The surface covered by the binder, a nanobody, is a patchwork of loops and helices on a (2Fe-2S) ferredoxin domain-containing protein from Acidobacteriota, and it mixes charged side chains with aliphatic ones. Nothing here is measured at the bench: the structures are computed, and so is every effect on binding.

Target sequence: MTRPEKLVAHILVCAHKTCLRQGARDVAKELKQCLRENDLKRRVMLTAVDCLDQCGDGPLAVVYPDGVWYGDLEVEDARRIVEEHIIEGRVVRNRVLCMMRKEDVE

Starting nanobody: QVQLQESGGGLVQPGGSLRLSCAASGTTLSNRANGWYRQAPGKERELVASIIRRDSTDYAESVEGRFTISRDNVKNTLYLQMNSLKPEDTAMYYCRDFATKSWGQGTQVTVSS

The predicted pose of the binder on its target:
Amino acid sequence: MTRPEKLVAHILVCAHKTCLRQGARDVAKELKQCLRENDLKRRVMLTAVDCLDQCGDGPLAVVYPDGVWYGDLEVEDARRIVEEHIIEGRVVRNRVLCMMRKEDVE
Amino acid sequence: QVQLQESGGGLVQPGGSLRLSCAASGTTLSNRANGWYRQAPGKERELVASIIRRDSTDYAESVEGRFTISRDNVKNTLYLQMNSLKPEDTAMYYCRDFATKSWGQGTQVTVSS
């Protein structure tokens, strides 16, 4: 059973048809695999969601509570999100579409 | 290079307590993901406790309420306080730094009468 109070992140991955054509399924698979490899499945929730209204910029993922929106993701970027953003607290800057909180841009 | 050195293991009776330490060099533990794992004979290494940024902690069900993970950022040291120890807690205990994927050499905990 998921314990929401133990989550350090909730990653939303767009599974809308446009994002799927851009490779979102493989990105989501890699995110899940990397979380498993790092024993983070209890600490990070991964949810497939419908349209995030960012057509053309997929594959998309959003990391909460940080509020970082990622786009143009490749499979390799999934590993960077887990290893750099989740584990080390460093945003994967070259894939950022936008941030909901500007004070954490660095 | 990164080095993690565990200490504090030993032989203890059921119901007893131990405090494990993991001194780190070549990496900084603060504000990152770190954990304690254990491996009993014939079993796979399992995550026992983790501490992630902003000091969010979590524990395996088998140890929750009995074990406490913490870290001292000044000493760059990760701790595992183990209370109410049981024979099934007998294992080699390892410290891990998730960022560098580094392991210590381990410290043996044996709970036996």

Numbering runs sequentially along each chain and follows no antibody scheme. Every edit is made on the nanobody, in the current lead, which at first is the starting sequence.

The first design changes Ser56 to Val in CDR2, where the serine hydrogen-bonds to target Arg43 through both backbone and side chain. After this edit, the nanobody is predicted to bind far more loosely. The complex cannot be modelled with confidence, plausibly because valine lacks the hydroxyl that engages Arg43.

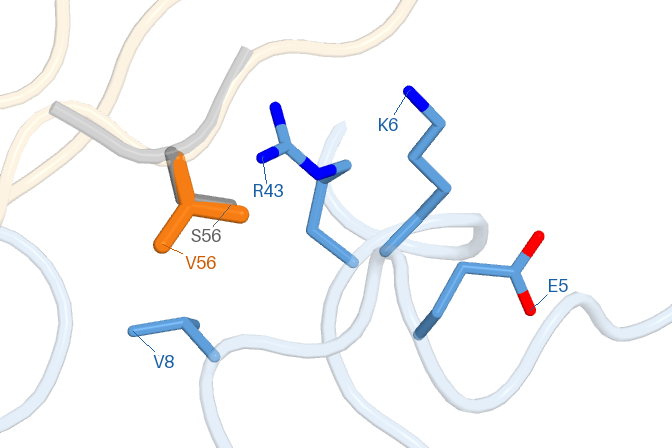
Ser56 to Val near target Lys6, Val8 and Arg43, with the old side chain gray, the new one orange and target residues blue. Here and below, any dashes link polar atoms that lie close in one sampled model; some don't hold up in repeat predictions, and the text doesn't count them.

Another CDR2 edit takes Arg54 to Ser. The arginine only grazes target Asp66. Predicted affinity shows a steep decline from the current lead, and no reliable binding geometry emerges. So faint a contact hardly explains the loss, although a long, polar side chain may be needed to reach this acidic spot.

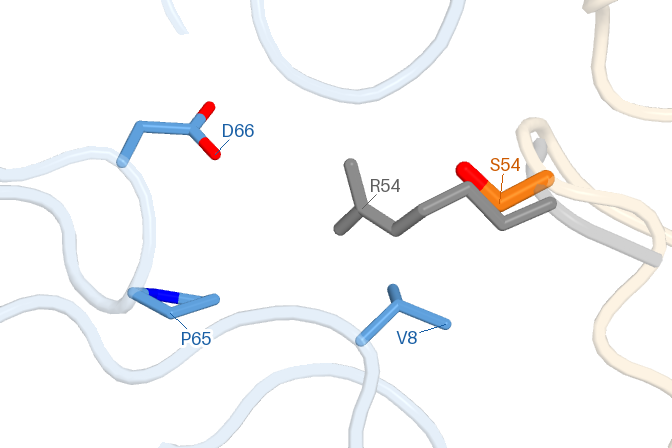
Arg54 to Ser near target Val8, Pro65 and Asp66.

The next design changes Ser50 to Gln, at a CDR2 position that hydrogen-bonds to target Arg43. This edit strengthens the modelled interaction. Glutamine keeps that bond and reaches the backbone of target Asp39, which probably accounts for the gain. Elsewhere, nanobody Ala33 forms a backbone-to-backbone hydrogen bond with target Ile87, while nanobody Tyr59 loses its bond to target Arg42. This design becomes the current lead.

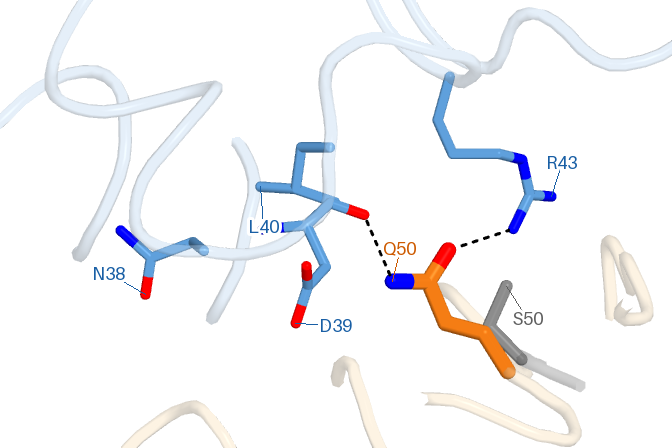
Ser50 to Gln near target Asp39, Leu40 and Arg43.

Asp58 to Leu in CDR2 is paired with Lys101 to Arg in CDR3. The aspartate lies against target Lys6 and Arg43 and forms a salt bridge with Arg42, and the lysine pairs with target Glu83. Swapping in both is expected to leave a much weaker binder, and its placement becomes uncertain. Removing an acid from basic surroundings looks like the harsher change, but the edits are not separated.

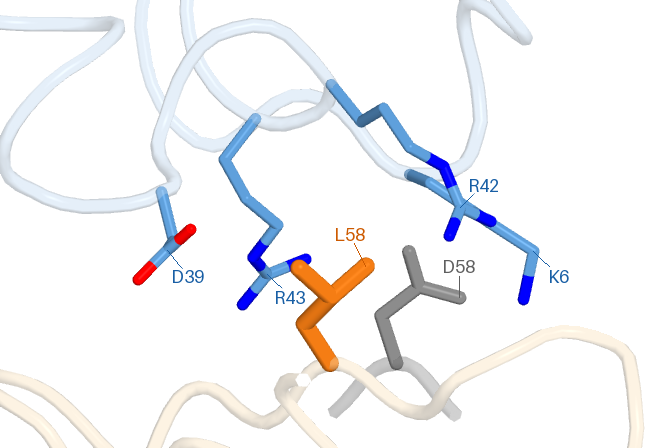
Asp58 to Leu near target Lys6, Arg42 and Arg43.

In CDR3, Phe98 to Ala replaces a ring that rests on target Asn38 and Ile87. With alanine installed, the nanobody is predicted to be a far inferior binder. It finds no dependable position on the target, presumably because a methyl group cannot cover the surface that the ring does.

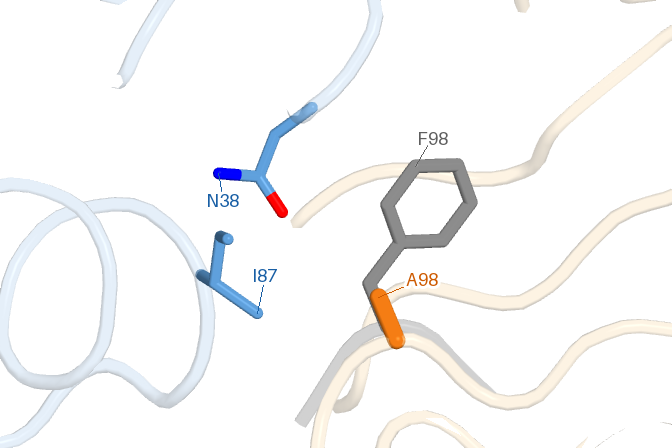
Phe98 to Ala near target Asn38 and Ile87.

Phe98 to Leu alters the same contact with target Asn38 and Ile87. The expected effect on affinity is detrimental. Leucine still meets both residues and costs less than alanine, suggesting that nonpolar bulk helps and a broad aromatic face helps more.

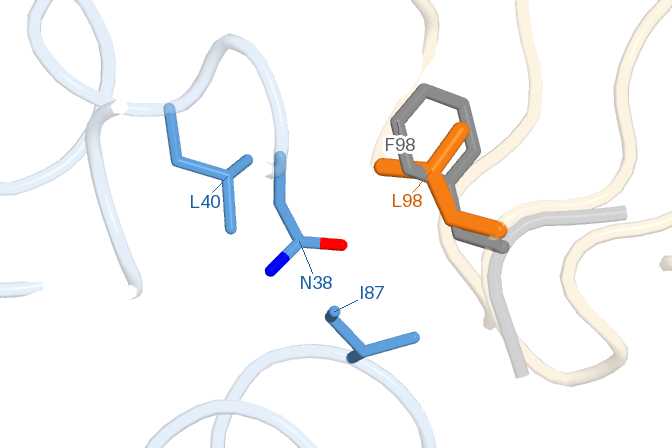
Phe98 to Leu near target Asn38, Leu40 and Ile87.

Asp58 to Arg reverses the charge that sits against target Lys6 and Arg43 and pairs with Arg42. After this edit, the nanobody likely binds much more loosely in the prediction, which yields no trustworthy complex. Repulsion from these basic neighbours is a likely cause, and a preference for an acid would also fit the design carrying Leu58.

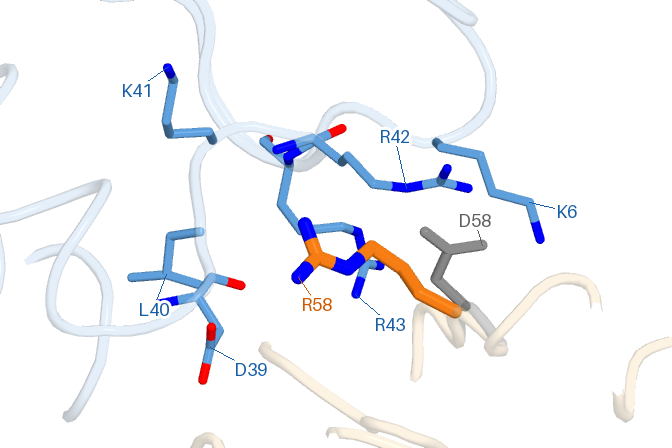
Asp58 to Arg, with the variant laid onto the earlier design's pose, near target Lys6, Arg42 and Arg43.

One design combines Thr28 to Ile, Gln50 back to Ser, and Arg53 to Leu. Thr28, in CDR1, has no persistent target contact; Gln50 bonds to target Asp39 and Arg43; and Arg53, in CDR2, forms a salt bridge with target Asp66. Predicted affinity improves over the current lead. Ile28 stays clear of the target, Ser50 keeps only the Arg43 bond, and Leu53 settles against target Val8 and Ile86. Neighbouring nanobody Arg54 now bonds to the Val8 backbone and pairs with Asp66. The new hydrophobic contact is an attractive explanation, though no edit is isolated. All three are carried forward.

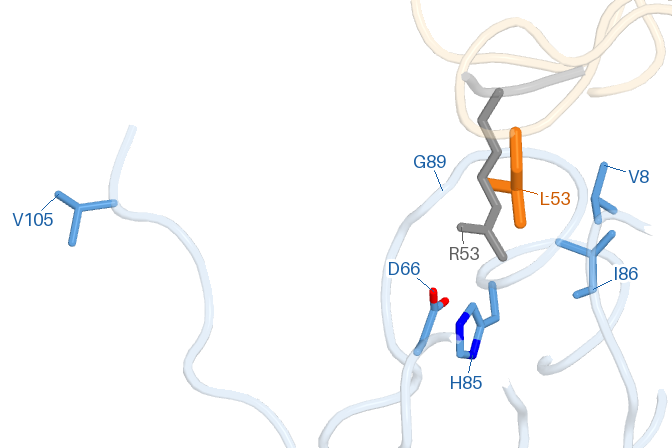
Arg53 to Leu near target Val8, Asp66 and Ile86.

Arg32 to Tyr, Arg54 to Met and Asp58 to Tyr come together next. Arg32, in CDR1, brushes target Ile87 and Glu88; Arg54 holds the target's Val8 backbone and Asp66; and Asp58 lies against target Lys6 and Arg43. The combination greatly weakens the modelled interaction and leaves its geometry unresolved. Losing the polar group at 54 or the acid at 58 could each be responsible, and the part played by Tyr32 is unknown.

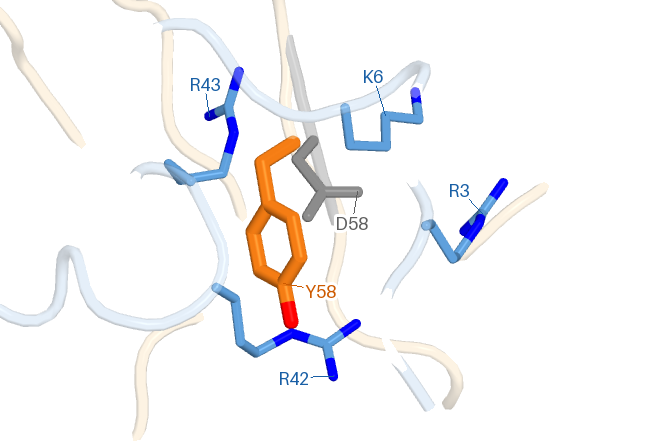
Asp58 to Tyr, with the variant laid onto the earlier design's pose, near target Lys6, Arg42 and Arg43.

Ala99 to Asn enlarges a CDR3 residue that sits against target Glu88. Swapping in asparagine is expected to leave a much weaker binder. The Glu88 contact persists and nanobody Asp58 gains a salt bridge with target Lys6, but nanobody Leu53 loses touch with target Ile86. The larger side chain may nudge the nanobody away from that hydrophobic spot.

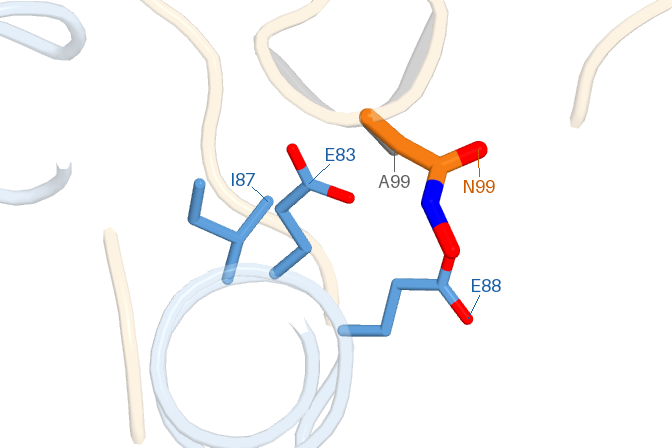
Ala99 to Asn near target Glu83, Ile87 and Glu88.

Thr57 to Gln accompanies Phe98 to Ile. The CDR2 threonine bonds through its backbone to target Lys6, and the phenylalanine rests on target Ile87. With both installed, the nanobody is predicted to be a far inferior binder, with no convincing docked arrangement. This agrees with the other replacements of the ring at 98, although Gln57 may share the blame.

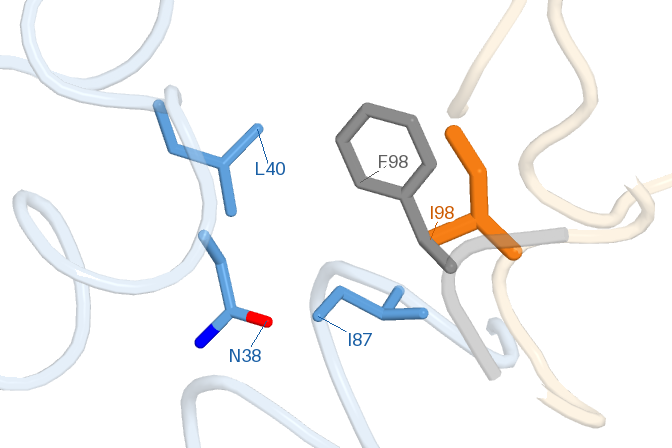
Phe98 to Ile near target Asn38, Leu40 and Ile87.

Arg54 to Tyr replaces the residue that bonds to the target's Val8 backbone and pairs with Asp66. The computed effect on affinity is detrimental. Tyrosine lies against Val8 and hydrogen-bonds to Asp66, and nanobody Asp58 gains a salt bridge with target Lys6. In this setting, a neutral hydroxyl seems only a partial substitute for arginine's charge and backbone bond.

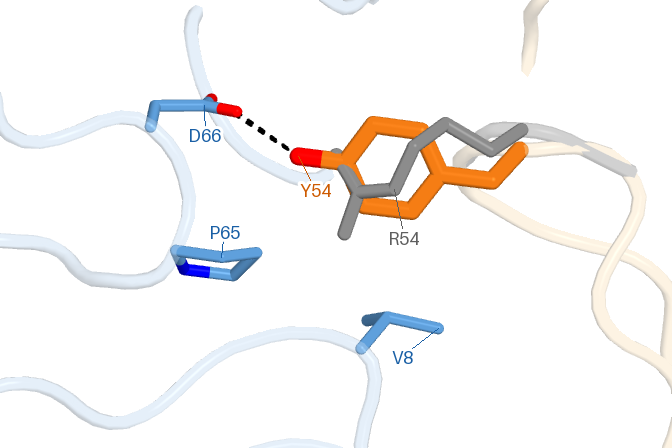
Arg54 to Tyr near target Val8, Pro65 and Asp66.

In CDR1, Ala33 to Ile alters a residue that touches target Ile87 and bonds to it backbone to backbone. After this edit, the nanobody is expected to bind far more loosely. Position 33 no longer holds the target, and a new salt bridge from nanobody Asp58 to target Lys6 does not compensate. Isoleucine branches right beside the main chain, which may obstruct the close approach that the backbone bond requires.

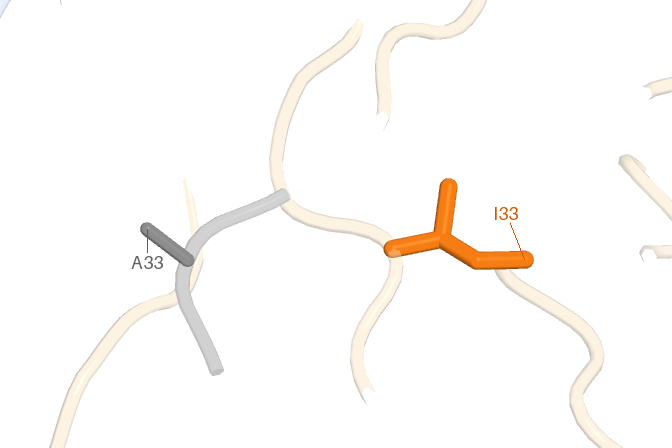
Ala33 to Ile, with the old binder laid onto the new pose and no target residue close enough to be drawn.

Also in CDR1, Asn31 to Tyr changes a residue that skims target Ile87, Glu88 and Gly89. Predicted affinity declines from the current lead. The tyrosine makes only glancing contact with Glu88, and such marginal contacts do not explain the decline.

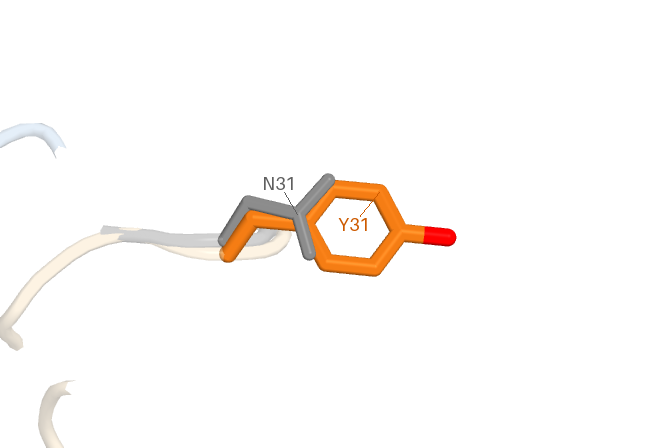
Asn31 to Tyr, with no target residue close enough to be drawn.

Ala33 to Tyr is combined with Leu53 to Met. The alanine touches target Ile87 and bonds to its backbone, and the leucine covers target Val8 and Ile86. Together the edits strengthen the modelled interaction. Tyr33 preserves the Ile87 contacts, reaches target Leu40 and hydrogen-bonds to the backbone of target Asn38 and Asp39, while Met53 covers the same residues as leucine. Nanobody Phe98 shifts from Ile87 to Asn38, and nanobody Tyr37 and Ile52 stop pressing on target Asp39 and Arg43, respectively. The tyrosine's added contacts suggest the larger contribution, but neither edit is tested alone. Both enter the current lead.

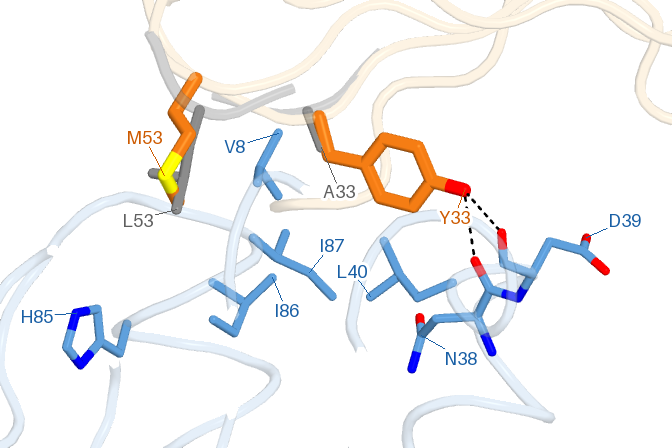
Ala33 to Tyr and Leu53 to Met near target Val8, Asn38, Asp39, Leu40, Ile86 and Ile87.

Ile52 to Leu reshapes a CDR2 side chain that rests on target Val8. Swapping in leucine is predicted to leave a stronger binder. Leu52 touches both Val8 and target Arg43. Nanobody Met53 also reaches target Gly89, Ser56 meets Val8, and framework Glu64 pairs with target Lys6, although Thr57 loses its backbone bond to that lysine. Moving the branch point outward probably lets the loop sit more snugly, and the edit is kept.

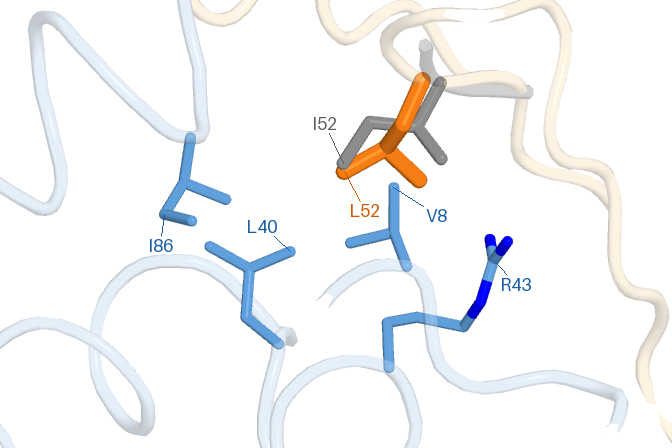
Ile52 to Leu near target Val8, Leu40, Arg43 and Ile86.

A further design makes Ile28 to Thr, Tyr33 to Leu and Leu52 to Ile. Ile28 has no lasting contact, Tyr33 spans target Asn38, Asp39, Leu40 and Ile87, and Leu52 touches target Val8 and Arg43. With these installed, the nanobody is expected to be an inferior binder. Thr28 remains off the target, and Leu33 keeps the Leu40 and Ile87 contacts but cannot bond to Asn38 or Asp39. Ile52 loses Arg43, the neighbouring contact changes that came with Leu52 are reversed, and nanobody Leu47 meets Asp39. The earlier comparison at 52 implicates that reversion, and the missing tyrosine hydroxyl may add to the cost.

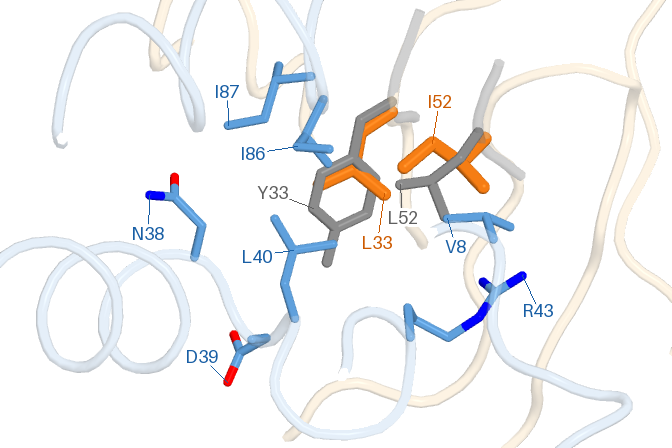
Tyr33 to Leu and Leu52 to Ile near target Val8, Asn38, Asp39, Leu40, Arg43 and Ile87.

Arg54 to Tyr is tried again, now in the lead carrying Tyr33, Leu52 and Met53, where the arginine still holds the target's Val8 backbone and Asp66. Essentially no effect on affinity is expected. Tyrosine both hydrogen-bonds to Asp66 and lies against it. The contrast with its earlier result suggests that the remodelled surroundings accommodate it better. The current lead keeps arginine.

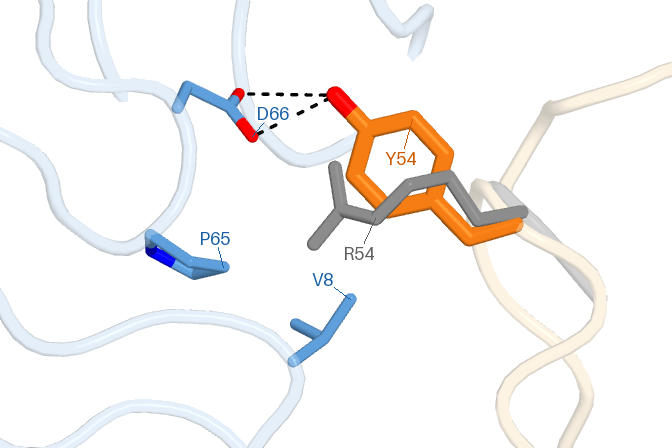
Arg54 to Tyr near target Val8, Pro65 and Asp66.

Leu52 to Phe enlarges the side chain that touches target Val8 and Arg43. After this edit, the nanobody is predicted to bind far more loosely. The ring keeps both contacts and adds target Leu40, but nanobody Ser50 loses its bond to Arg43, and Ser56 loses its backbone bond to Arg43 and its contact with Val8. The extra bulk appears to disrupt the polar network around it.

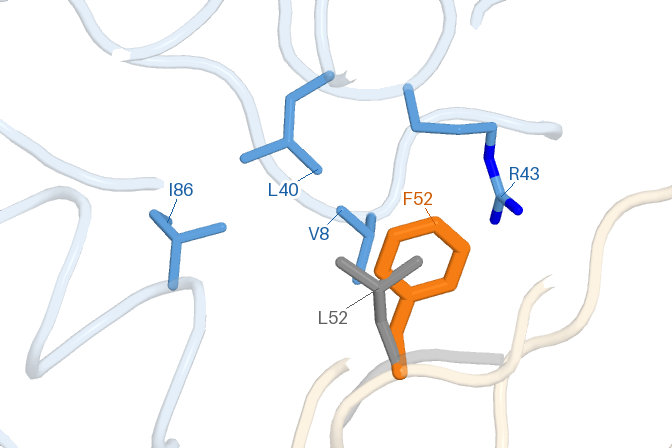
Leu52 to Phe near target Val8, Leu40, Arg43 and Ile86.

The best design overall is the lead obtained with Ile52 to Leu. It differs from the start by Ile28, Tyr33, Leu52 and Met53, has a confidently modelled interface, and is predicted to bind far more strongly.

Final sequence: QVQLQESGGGLVQPGGSLRLSCAASGTILSNRYNGWYRQAPGKERELVASILMRDSTDYAESVEGRFTISRDNVKNTLYLQMNSLKPEDTAMYYCRDFATKSWGQGTQVTVSS

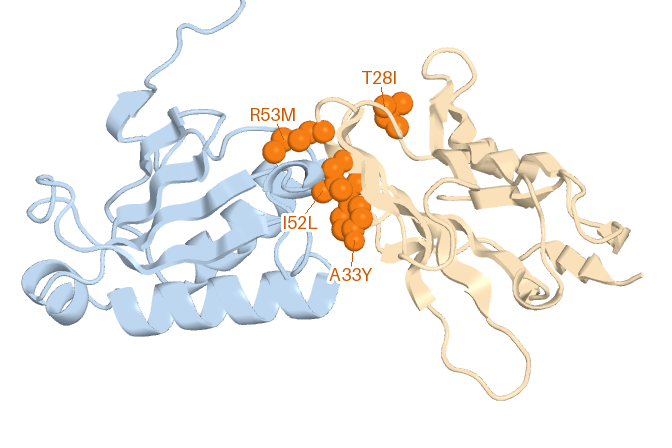
The whole final complex, with the target pale blue, the nanobody pale orange and side chains that differ from the start shown as orange spheres.

The predictions favor well-fitted nonpolar side chains over target Val8, Leu40, Ile86 and Ile87, bordered by polar partners. On the nanobody, position 52 does best with leucine, while leucine or methionine at 53 and tyrosine at 33 appear in improved designs, always alongside other edits. Tyr33 offers both a ring for Leu40 and Ile87 and a hydroxyl for the backbone of Asn38 and Asp39. In CDR3, the predictions favor aromatic Phe98 and small Ala99.

At the polar border, they favor Ser56 bonding to target Arg43, a hydrogen-bonding serine or glutamine at 50, and acidic Asp58 among target Lys6, Arg42 and Arg43. Position 54 suits a long side chain able to bond with target Asp66, with arginine the more consistent choice. They disfavor branching beside the backbone at 33 or 56, phenylalanine at 52, tyrosine at 31, asparagine at 99, serine at 54, smaller side chains at 98, and a positive charge at 58.